# Fitting a minibinder to RNase P/RNase MRP subunit p30

The starting design is a 74-residue, three-helix minibinder that lies across two helices of its target and the long loop between them. The target is RNase P/RNase MRP subunit p30 from Pseudoxanthomonas, possibly just one domain of it. All structures and binding effects here are computed rather than measured.

Target sequence: MNGKKPATPRPDRGYLITEDSQRQLRRMAEQFQLAAVLIAPRSAQDDTIRIPVHVLPVTELLYDHARHLRRILNTAHHIFLDGKQR

Starting binder: EEEALLSPAARRFLEQFKEAMKQYFKDLKGKSKEEVRKEKEKYAEKIKKTFMPGLSPAMKRIIDEALAEVEAEL

This is the structural model for those sequences.
């Protein structure tokens, strides 16, 4: 009889992503960190060493990330966690 | 496994960075081998001290390995 779980209802709305999508987000975040570290010595705030960076690889990385982000967002499930109370 | 964290685009960017860094130190011709070594070490320390804090251990290892590869290449 005590099979009911208490709802811990903080309600509202949220989104579920698959474990595969979460793993992809983590991987993408790591790749952003790599790019930032390698580009940062060329920023306006760092004028000591200037090793050139080709634009094409940066552009490809950004497009790749944008595509993966759109796919993750388009496949996330919108949910309501507390559909049972008022 | 750490290399598997990089997409093809990120790997290409890392490879291009390594080549650009190698070329930069080659263009320091007119400096002794010791001077070039010091410049490589100075750059690597700047990355490690200034730009790597806060990165995951896996990403730190990837960047450390890339810097080591550049330092070993002559």
């Amino acid at each position: 009889m005590n099979g009911k779980k208490p709802a811990t209802p903080r309600p509202d709305r949220g989104y579920l992503i698959t474990e595969d999508s979460q793993r992809q987000l983590r991987r993408m975040a790591e790749q952003f960190q790599l790019a930032a570290v390698l580009i940062a010595p060329r920023s306006a705030q760092d004028d000591t060493i200037r090793i050139p960076v080709h634009v094409l690889p940066v552009t490809e990385l950004l497009y790749d990330h944008a595509r993966h982000l759109r796919r993750i967002l388009n496949t996330a499930h919108h949910i309501f966690l507390d559909g049972k109370q008022r | 496994e750490e290399e598997a964290l990089l997409s093809p685009a990120a790997r290409r960017f890392l490879e291009q960075f390594k080549e650009a860094m190698k070329q930069y130190f080659k263009d320091l011709k007119g400096k002794s081998k010791e001077e070039v070594r010091k410049e490589k070490e100075k750059y690597a320390e700047k990355i490690k001290k200034t730009f790597m804090p806060g990165l995951s251990p896996a990403m730190k290892r990837i960047i450390d390995e890339a810097l080591a590869e550049v330092e070993a290449e002559l």

The binder's Phe13, Leu14 and Phe17 meet a hydrophobic patch that includes target Leu34, Ala35 and Leu38. Binder Met21, Tyr24 and Tyr43 rest on the target's loop around Ile51, while binder Arg12 forms a salt bridge with target Glu60.

Each candidate carries mutations in the binder and is compared with the baseline, the best design so far.

## The binder's loops and flanking contacts

Q: Are serine 7 to histidine, glutamine 16 to tyrosine, leucine 55 to tryptophan and serine 56 to lysine likely to hurt the interaction?

A: Yes, predicted binding is far worse, and no reliable pose emerges. The two serines originally hydrogen-bond to target Gln31 and Glu30, while Gln16 lies against target His54 and Pro57, and Leu55 against target Gln33 and Val37. Every replacement is bulkier, so crowding is plausible, but none can be singled out.

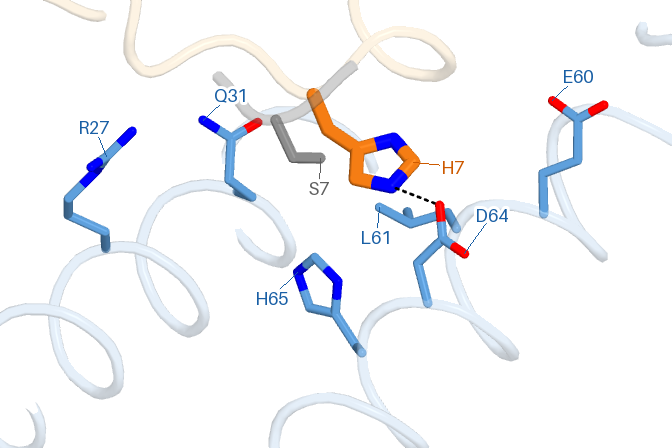
Serine 7 to histidine near target Arg27, Gln31 and Asp64, with the old side chain gray, the new one orange and target residues blue. In every panel, a dashed line is a polar contact in that particular model; the discussion ignores those that don't recur across predictions.

Q: Do alanine 4 to lysine, leucine 6 to glycine, tyrosine 43 to isoleucine and glutamate 71 to leucine hold the target more firmly?

A: No, far less firmly in the prediction, with no dependable placement. Of these residues, only Tyr43 has substantial contact, covering target Pro41, Ile49 and Ile51. Isoleucine may lack the reach of that ring, though the other mutations could contribute.

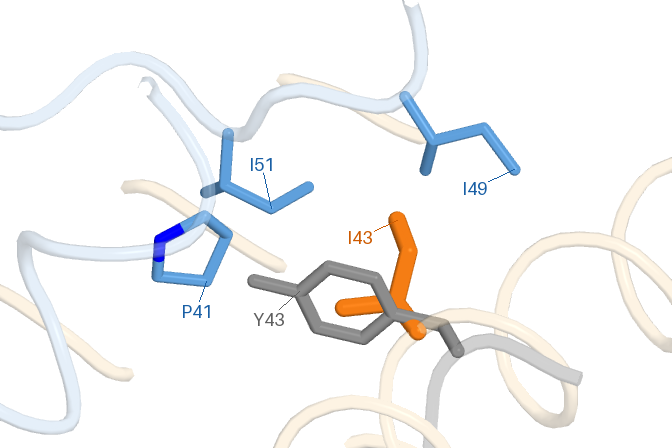
Tyrosine 43 to isoleucine beside target Pro41, Ile49 and Ile51.

Q: Should leucine 6 to glycine, methionine 21 to isoleucine, serine 56 to alanine and aspartate 64 to alanine be considered a gain-of-binding combination?

A: No, a large loss is predicted, and the pose is uncertain. Alanine cannot keep Ser56's side-chain hydrogen bond to target Glu30, and isoleucine reshapes the residue resting on target Ile51. Leu6 only grazes the target, and the binder's Asp64 has no lasting contact.

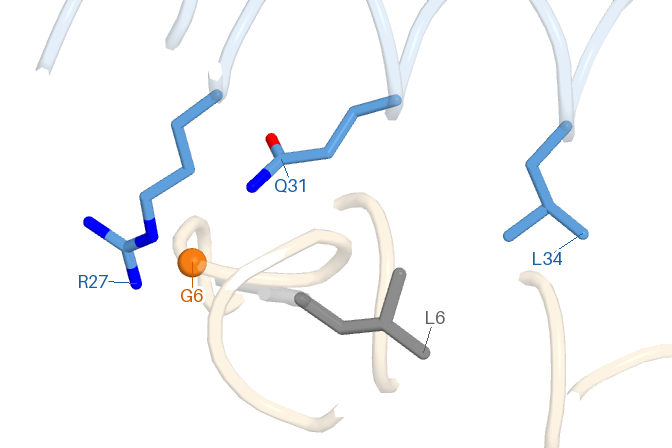
Leucine 6 to glycine, overlaid on the earlier design's pose, near target Arg27, Gln31 and Leu34.

## Helix 1 and the target's long loop

Q: Does methionine 21 to isoleucine, on its own, damage the interface?

A: Yes, binding likely suffers greatly, and no convincing complex forms. Flexible, unbranched methionine settles against target Ile51. Isoleucine is also hydrophobic but branches beside the backbone, which suggests that shape matters here. This mutation could by itself account for the previous result.

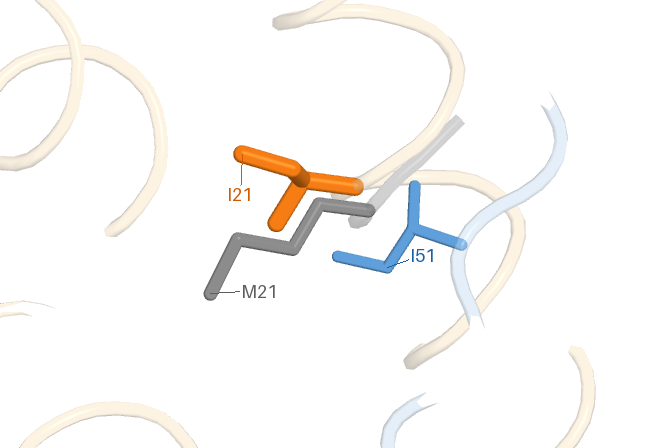
Methionine 21 to isoleucine beside target Ile51.

Q: What does alanine 20 to serine do to target engagement?

A: Engagement is probably stronger, and this candidate becomes the baseline. Alanine brushes target Ile51 and Pro52, and serine also grazes His54. A small hydroxyl may suit this partly polar edge, but such light contacts do not really explain the gain, especially as binder Leu5 loses its backbone hydrogen bond to target Arg27.

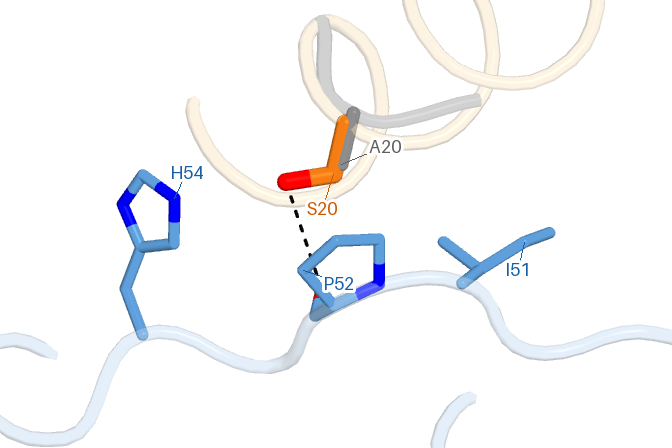
Alanine 20 to serine near target Ile51, Pro52 and His54.

Q: How do phenylalanine 17 to leucine, serine 20 to alanine, lysine 42 to glutamate and lysine 46 to tyrosine affect recognition?

A: Predicted recognition suffers badly, leaving no trustworthy pose. The candidate removes Phe17's ring from target Leu38 and Ile51, undoes the serine, and gives up Lys46's salt bridge to target Asp46. Glutamate 42 also adds negative charge near an acidic loop. Any of these could matter.

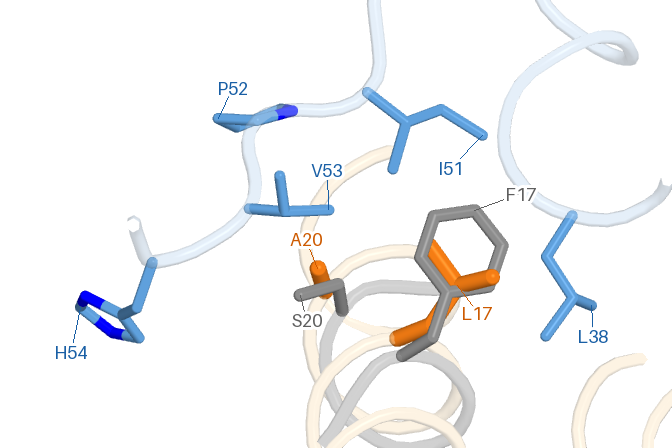
Phenylalanine 17 to leucine and serine 20 to alanine near target Leu38, Ile51, Pro52 and His54.

Q: Are leucine 6 to tyrosine, arginine 12 to threonine, methionine 21 to leucine and glutamate 39 to valine likely to hurt the interaction?

A: Yes, severely, according to a prediction that cannot place the binder with confidence. Short, neutral threonine cannot replace Arg12's salt bridge to target Glu60, and leucine puts another branched side chain at position 21. Leu6 and Glu39 have only glancing contacts to lose.

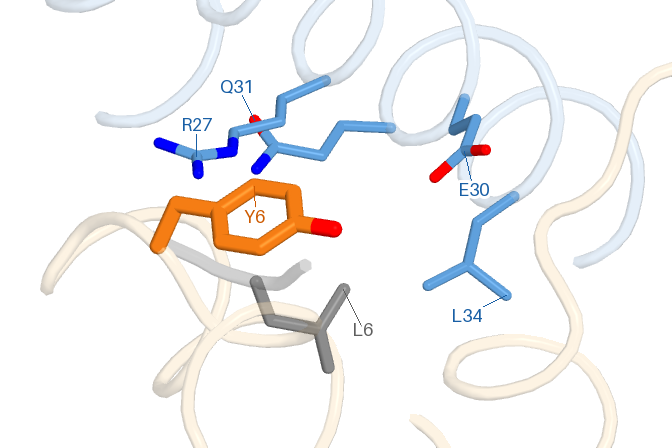
Leucine 6 to tyrosine near target Arg27, Glu30, Gln31 and Leu34.

Q: Does tyrosine 24 to glutamate leave the target bound more firmly than the baseline does?

A: No, less firmly in the model. Tyrosine covers target Ile49, Arg50 and Ile51, whereas glutamate meets Ile51 and Pro52. Binder Phe25 and Leu28 take over contact with target Ile49 as Tyr43 loses it, and binder Lys46's salt bridge disappears. The ring seems to support this particular arrangement of the loop.

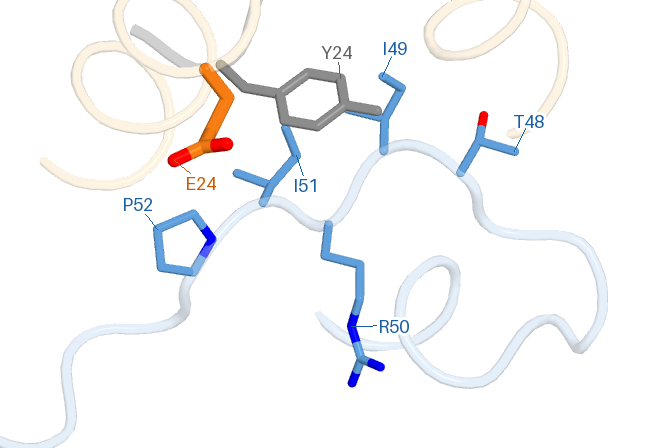
Tyrosine 24 to glutamate beside target Ile49, Arg50, Ile51 and Pro52.

Q: Do serine 7 to threonine, glutamine 16 to valine, phenylalanine 17 to tryptophan and isoleucine 47 to valine add up to a gain of binding?

A: No, predicted binding drops sharply, without a credible pose. Tryptophan may be too large for Phe17's place against target Leu38 and Ile51, and valine tends to be less comfortable in a helix than Gln16. Contacts with target Gln31, from Ser7, and Pro41, from Ile47, are also at stake.

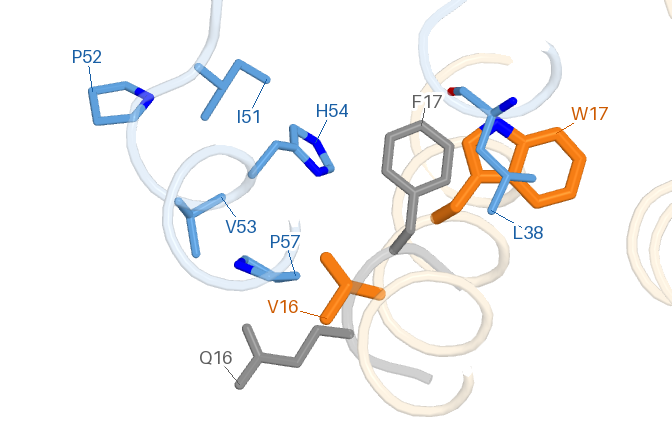
Phenylalanine 17 to tryptophan and glutamine 16 to valine near target Leu38, Ile51, His54 and Pro57.

Q: Do leucine 5 to methionine, alanine 9 to glycine, phenylalanine 17 to leucine and leucine 55 to alanine damage the interface?

A: Yes, heavy damage is predicted, and the docking is unreliable. Leu5 bonds through its backbone, but the other mutations all trim side chains that touch the target: Ala9 at target Leu61 and Asp64, Phe17 at Leu38 and Ile51, and Leu55 at Gln33 and Val37. Lost packing is a reasonable guess.

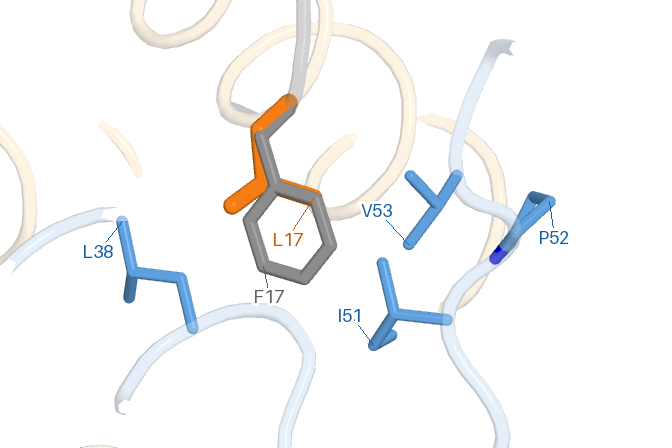
Phenylalanine 17 to leucine near target Leu38, Ile51, Pro52 and Val53.

## Helix 2 and the hydrophobic patch

Q: What do leucine 6 to proline, lysine 46 to glutamate, phenylalanine 51 to methionine and leucine 55 to lysine do to engagement?

A: Engagement is probably weaker. Glutamate 46 touches target Pro41 instead of pairing with Asp46. Methionine 51 keeps target Val37 but loses Ala40 and Pro41, and lysine 55 has no stable contact. Proline 6 skims target Gln31, while binder residues 4 and 5 lose backbone hydrogen bonds. New contacts elsewhere apparently fail to compensate.

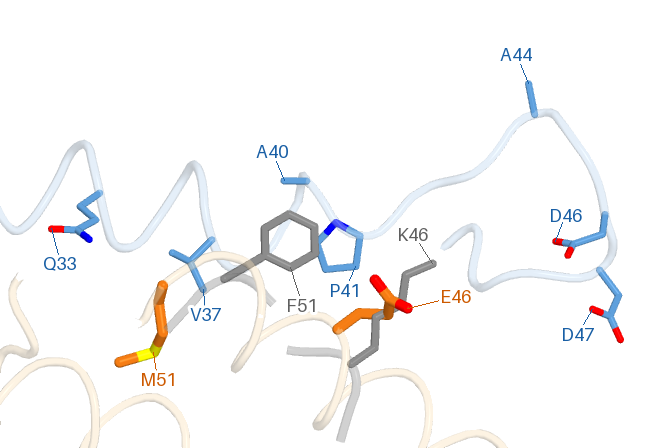
Phenylalanine 51 to methionine and lysine 46 to glutamate near target Val37, Ala40, Pro41 and Asp46.

Q: How do phenylalanine 13 to tryptophan, serine 20 to histidine, tyrosine 24 to isoleucine and isoleucine 47 to valine affect recognition?

A: Computed recognition is far worse, with no well-defined pose. Phe13 sits among target Ala35, Ile39, Pro57 and Val58, where tryptophan may not fit. The other three mutations all alter contacts with the target's long loop, so the cause stays open.

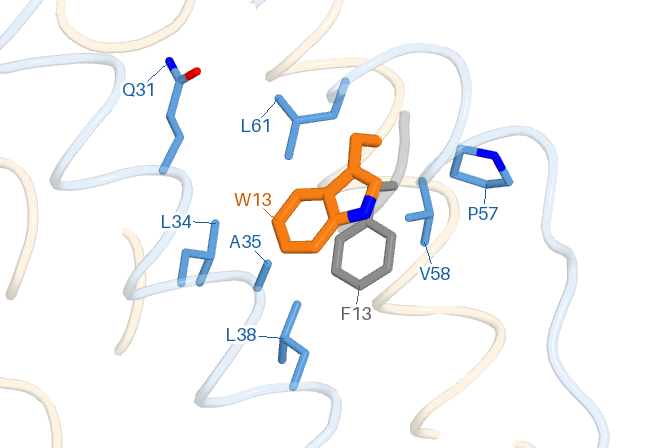
Phenylalanine 13 to tryptophan among target Ala35, Leu38, Pro57 and Val58.

Q: Are serine 7 to methionine, tyrosine 24 to glutamate, isoleucine 47 to threonine and phenylalanine 51 to arginine likely to hurt the interaction?

A: No, they are predicted to help, and all four enter the baseline. Where serine hydrogen-bonds to target Gln31, methionine spreads across Arg27, Met28, Gln31 and His68 and bonds to Gln31 through its backbone. Threonine 47 trades packing on target Pro41 for a hydrogen bond to Arg42. Glutamate 24 meets target Ile49, Ile51 and Pro52, while arginine 51 has no steady partner. Since glutamate 24 was unfavorable alone, its companions presumably outweigh it or change its setting.

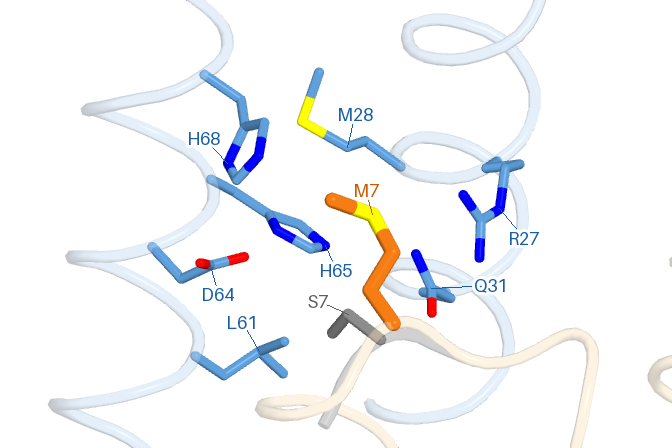
Serine 7 to methionine near target Arg27, Met28, Gln31 and His68.

## Along the target's helices

Q: Do methionine 7 to serine, alanine 9 to serine, methionine 21 to isoleucine and valine 70 to isoleucine hold the target more firmly?

A: No, the expected grip is much weaker. Serine 7 gives up methionine's broad packing and only brushes target Gln31, and isoleucine 21 hardly reaches target Ile51. Serine 9 gains a hydrogen bond to target Asp64, and position 70 stays clear of the interface. Because isoleucine 21 already fared badly alone, the loss cannot be pinned on position 7.

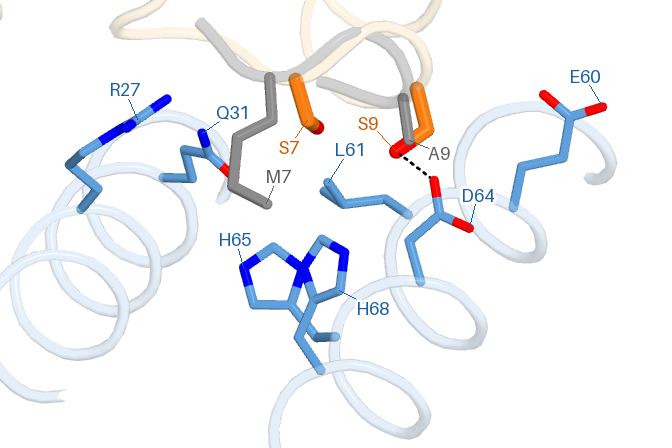
Methionine 7 to serine and alanine 9 to serine near target Gln31, Glu60, Asp64 and His68.

Q: Should leucine 5 to glycine, alanine 10 to methionine, glutamate 19 to arginine and isoleucine 63 to leucine be considered a gain-of-binding combination?

A: Yes, predicted binding improves, and this is the new baseline. Alanine 10 touches only target Gln31, whereas methionine also reaches Leu34, Ala35 and Leu61, plausibly filling hydrophobic space. Glycine 5 keeps the backbone bond to target Arg27, arginine 19 has no regular contact, and leucine 63 keeps target Leu34 but loses Val37. Binder Arg51 now hydrogen-bonds to the backbone of target Val37 and Ala40. The credit belongs to the set.

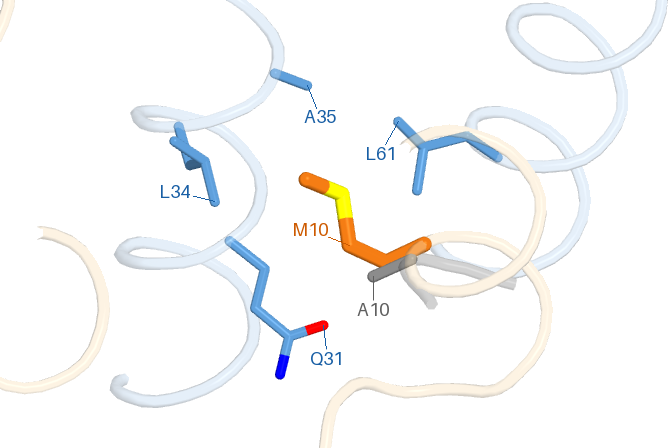
Alanine 10 to methionine among target Gln31, Leu34, Ala35 and Leu61.

Q: Does glutamine 16 to serine damage the interface?

A: Yes, binding likely suffers a great deal. Glutamine spans target His54 and Pro57, but serine reaches only Pro57, suggesting that length matters. Binder Ser20 gains hydrogen bonds nearby, while binder Lys42 loses a salt bridge to target Asp47, and Tyr43 and Lys46 leave target Thr48.

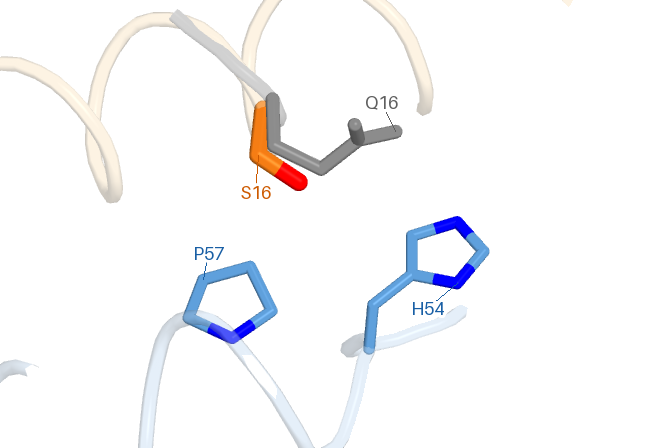
Glutamine 16 to serine beside target His54 and Pro57.

Q: What does isoleucine 62 to alanine do to target engagement?

A: Engagement is probably much weaker. Both residues merely graze target Leu34, so direct contact does not explain it. Isoleucine may support the binder's own packing, since distant contacts shift and binder Lys42 again loses its salt bridge to target Asp47.

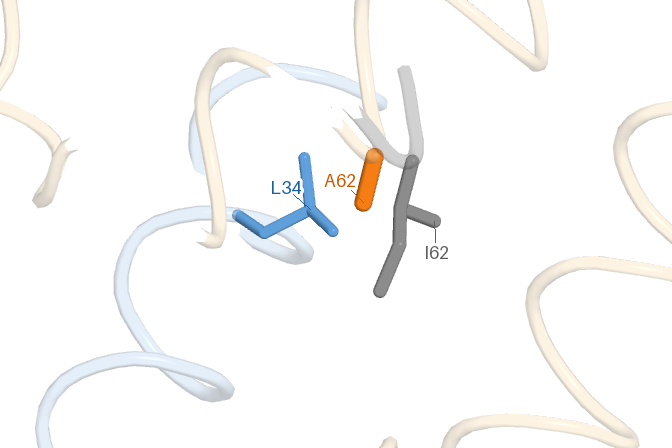
Isoleucine 62 to alanine near target Leu34.

## What this target wants

The best design is the baseline that introduced Met10. It also carries Gly5, Met7, Arg19, Ser20, Glu24, Thr47, Arg51 and Leu63. Its predicted binding is far better than the starting design's, and its interface is modelled with confidence.

Final binder: EEEAGLMPAMRRFLEQFKRSMKQEFKDLKGKSKEEVRKEKEKYAEKTKKTRMPGLSPAMKRILDEALAEVEAEL

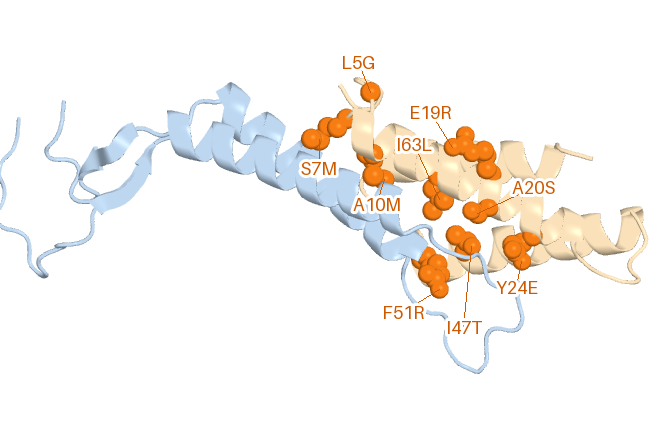
The final complex, with the target pale blue, the binder pale orange and side chains that differ from the start as orange spheres.

The predictions favor a hydrophobic center on binder helix 1, with Phe13 and Phe17 over target Leu38 and its neighbors. Long, flexible methionines at binder positions 7 and 10 extend the packing around target Gln31, though neither is tested alone. Binder Leu55, Met59 and Leu63 cover target Leu34 from the other side.

At the edges, the best design pairs binder Arg12 with target Glu60, binder Lys42 with target Asp47, and binder Arg51 with exposed target backbone. Single mutations give the clearest advice for the binder: unbranched methionine at 21, a small hydroxyl at 20, glutamine's reach at 16 and hydrophobic bulk at 62.

The predictions argue against isoleucine at 21, shortening 16 or 62, and introducing glutamate at 24 by itself. Resizing the phenylalanines at 13 and 17 or removing the binder's positive charges also looks risky, although that evidence comes only from combined mutations.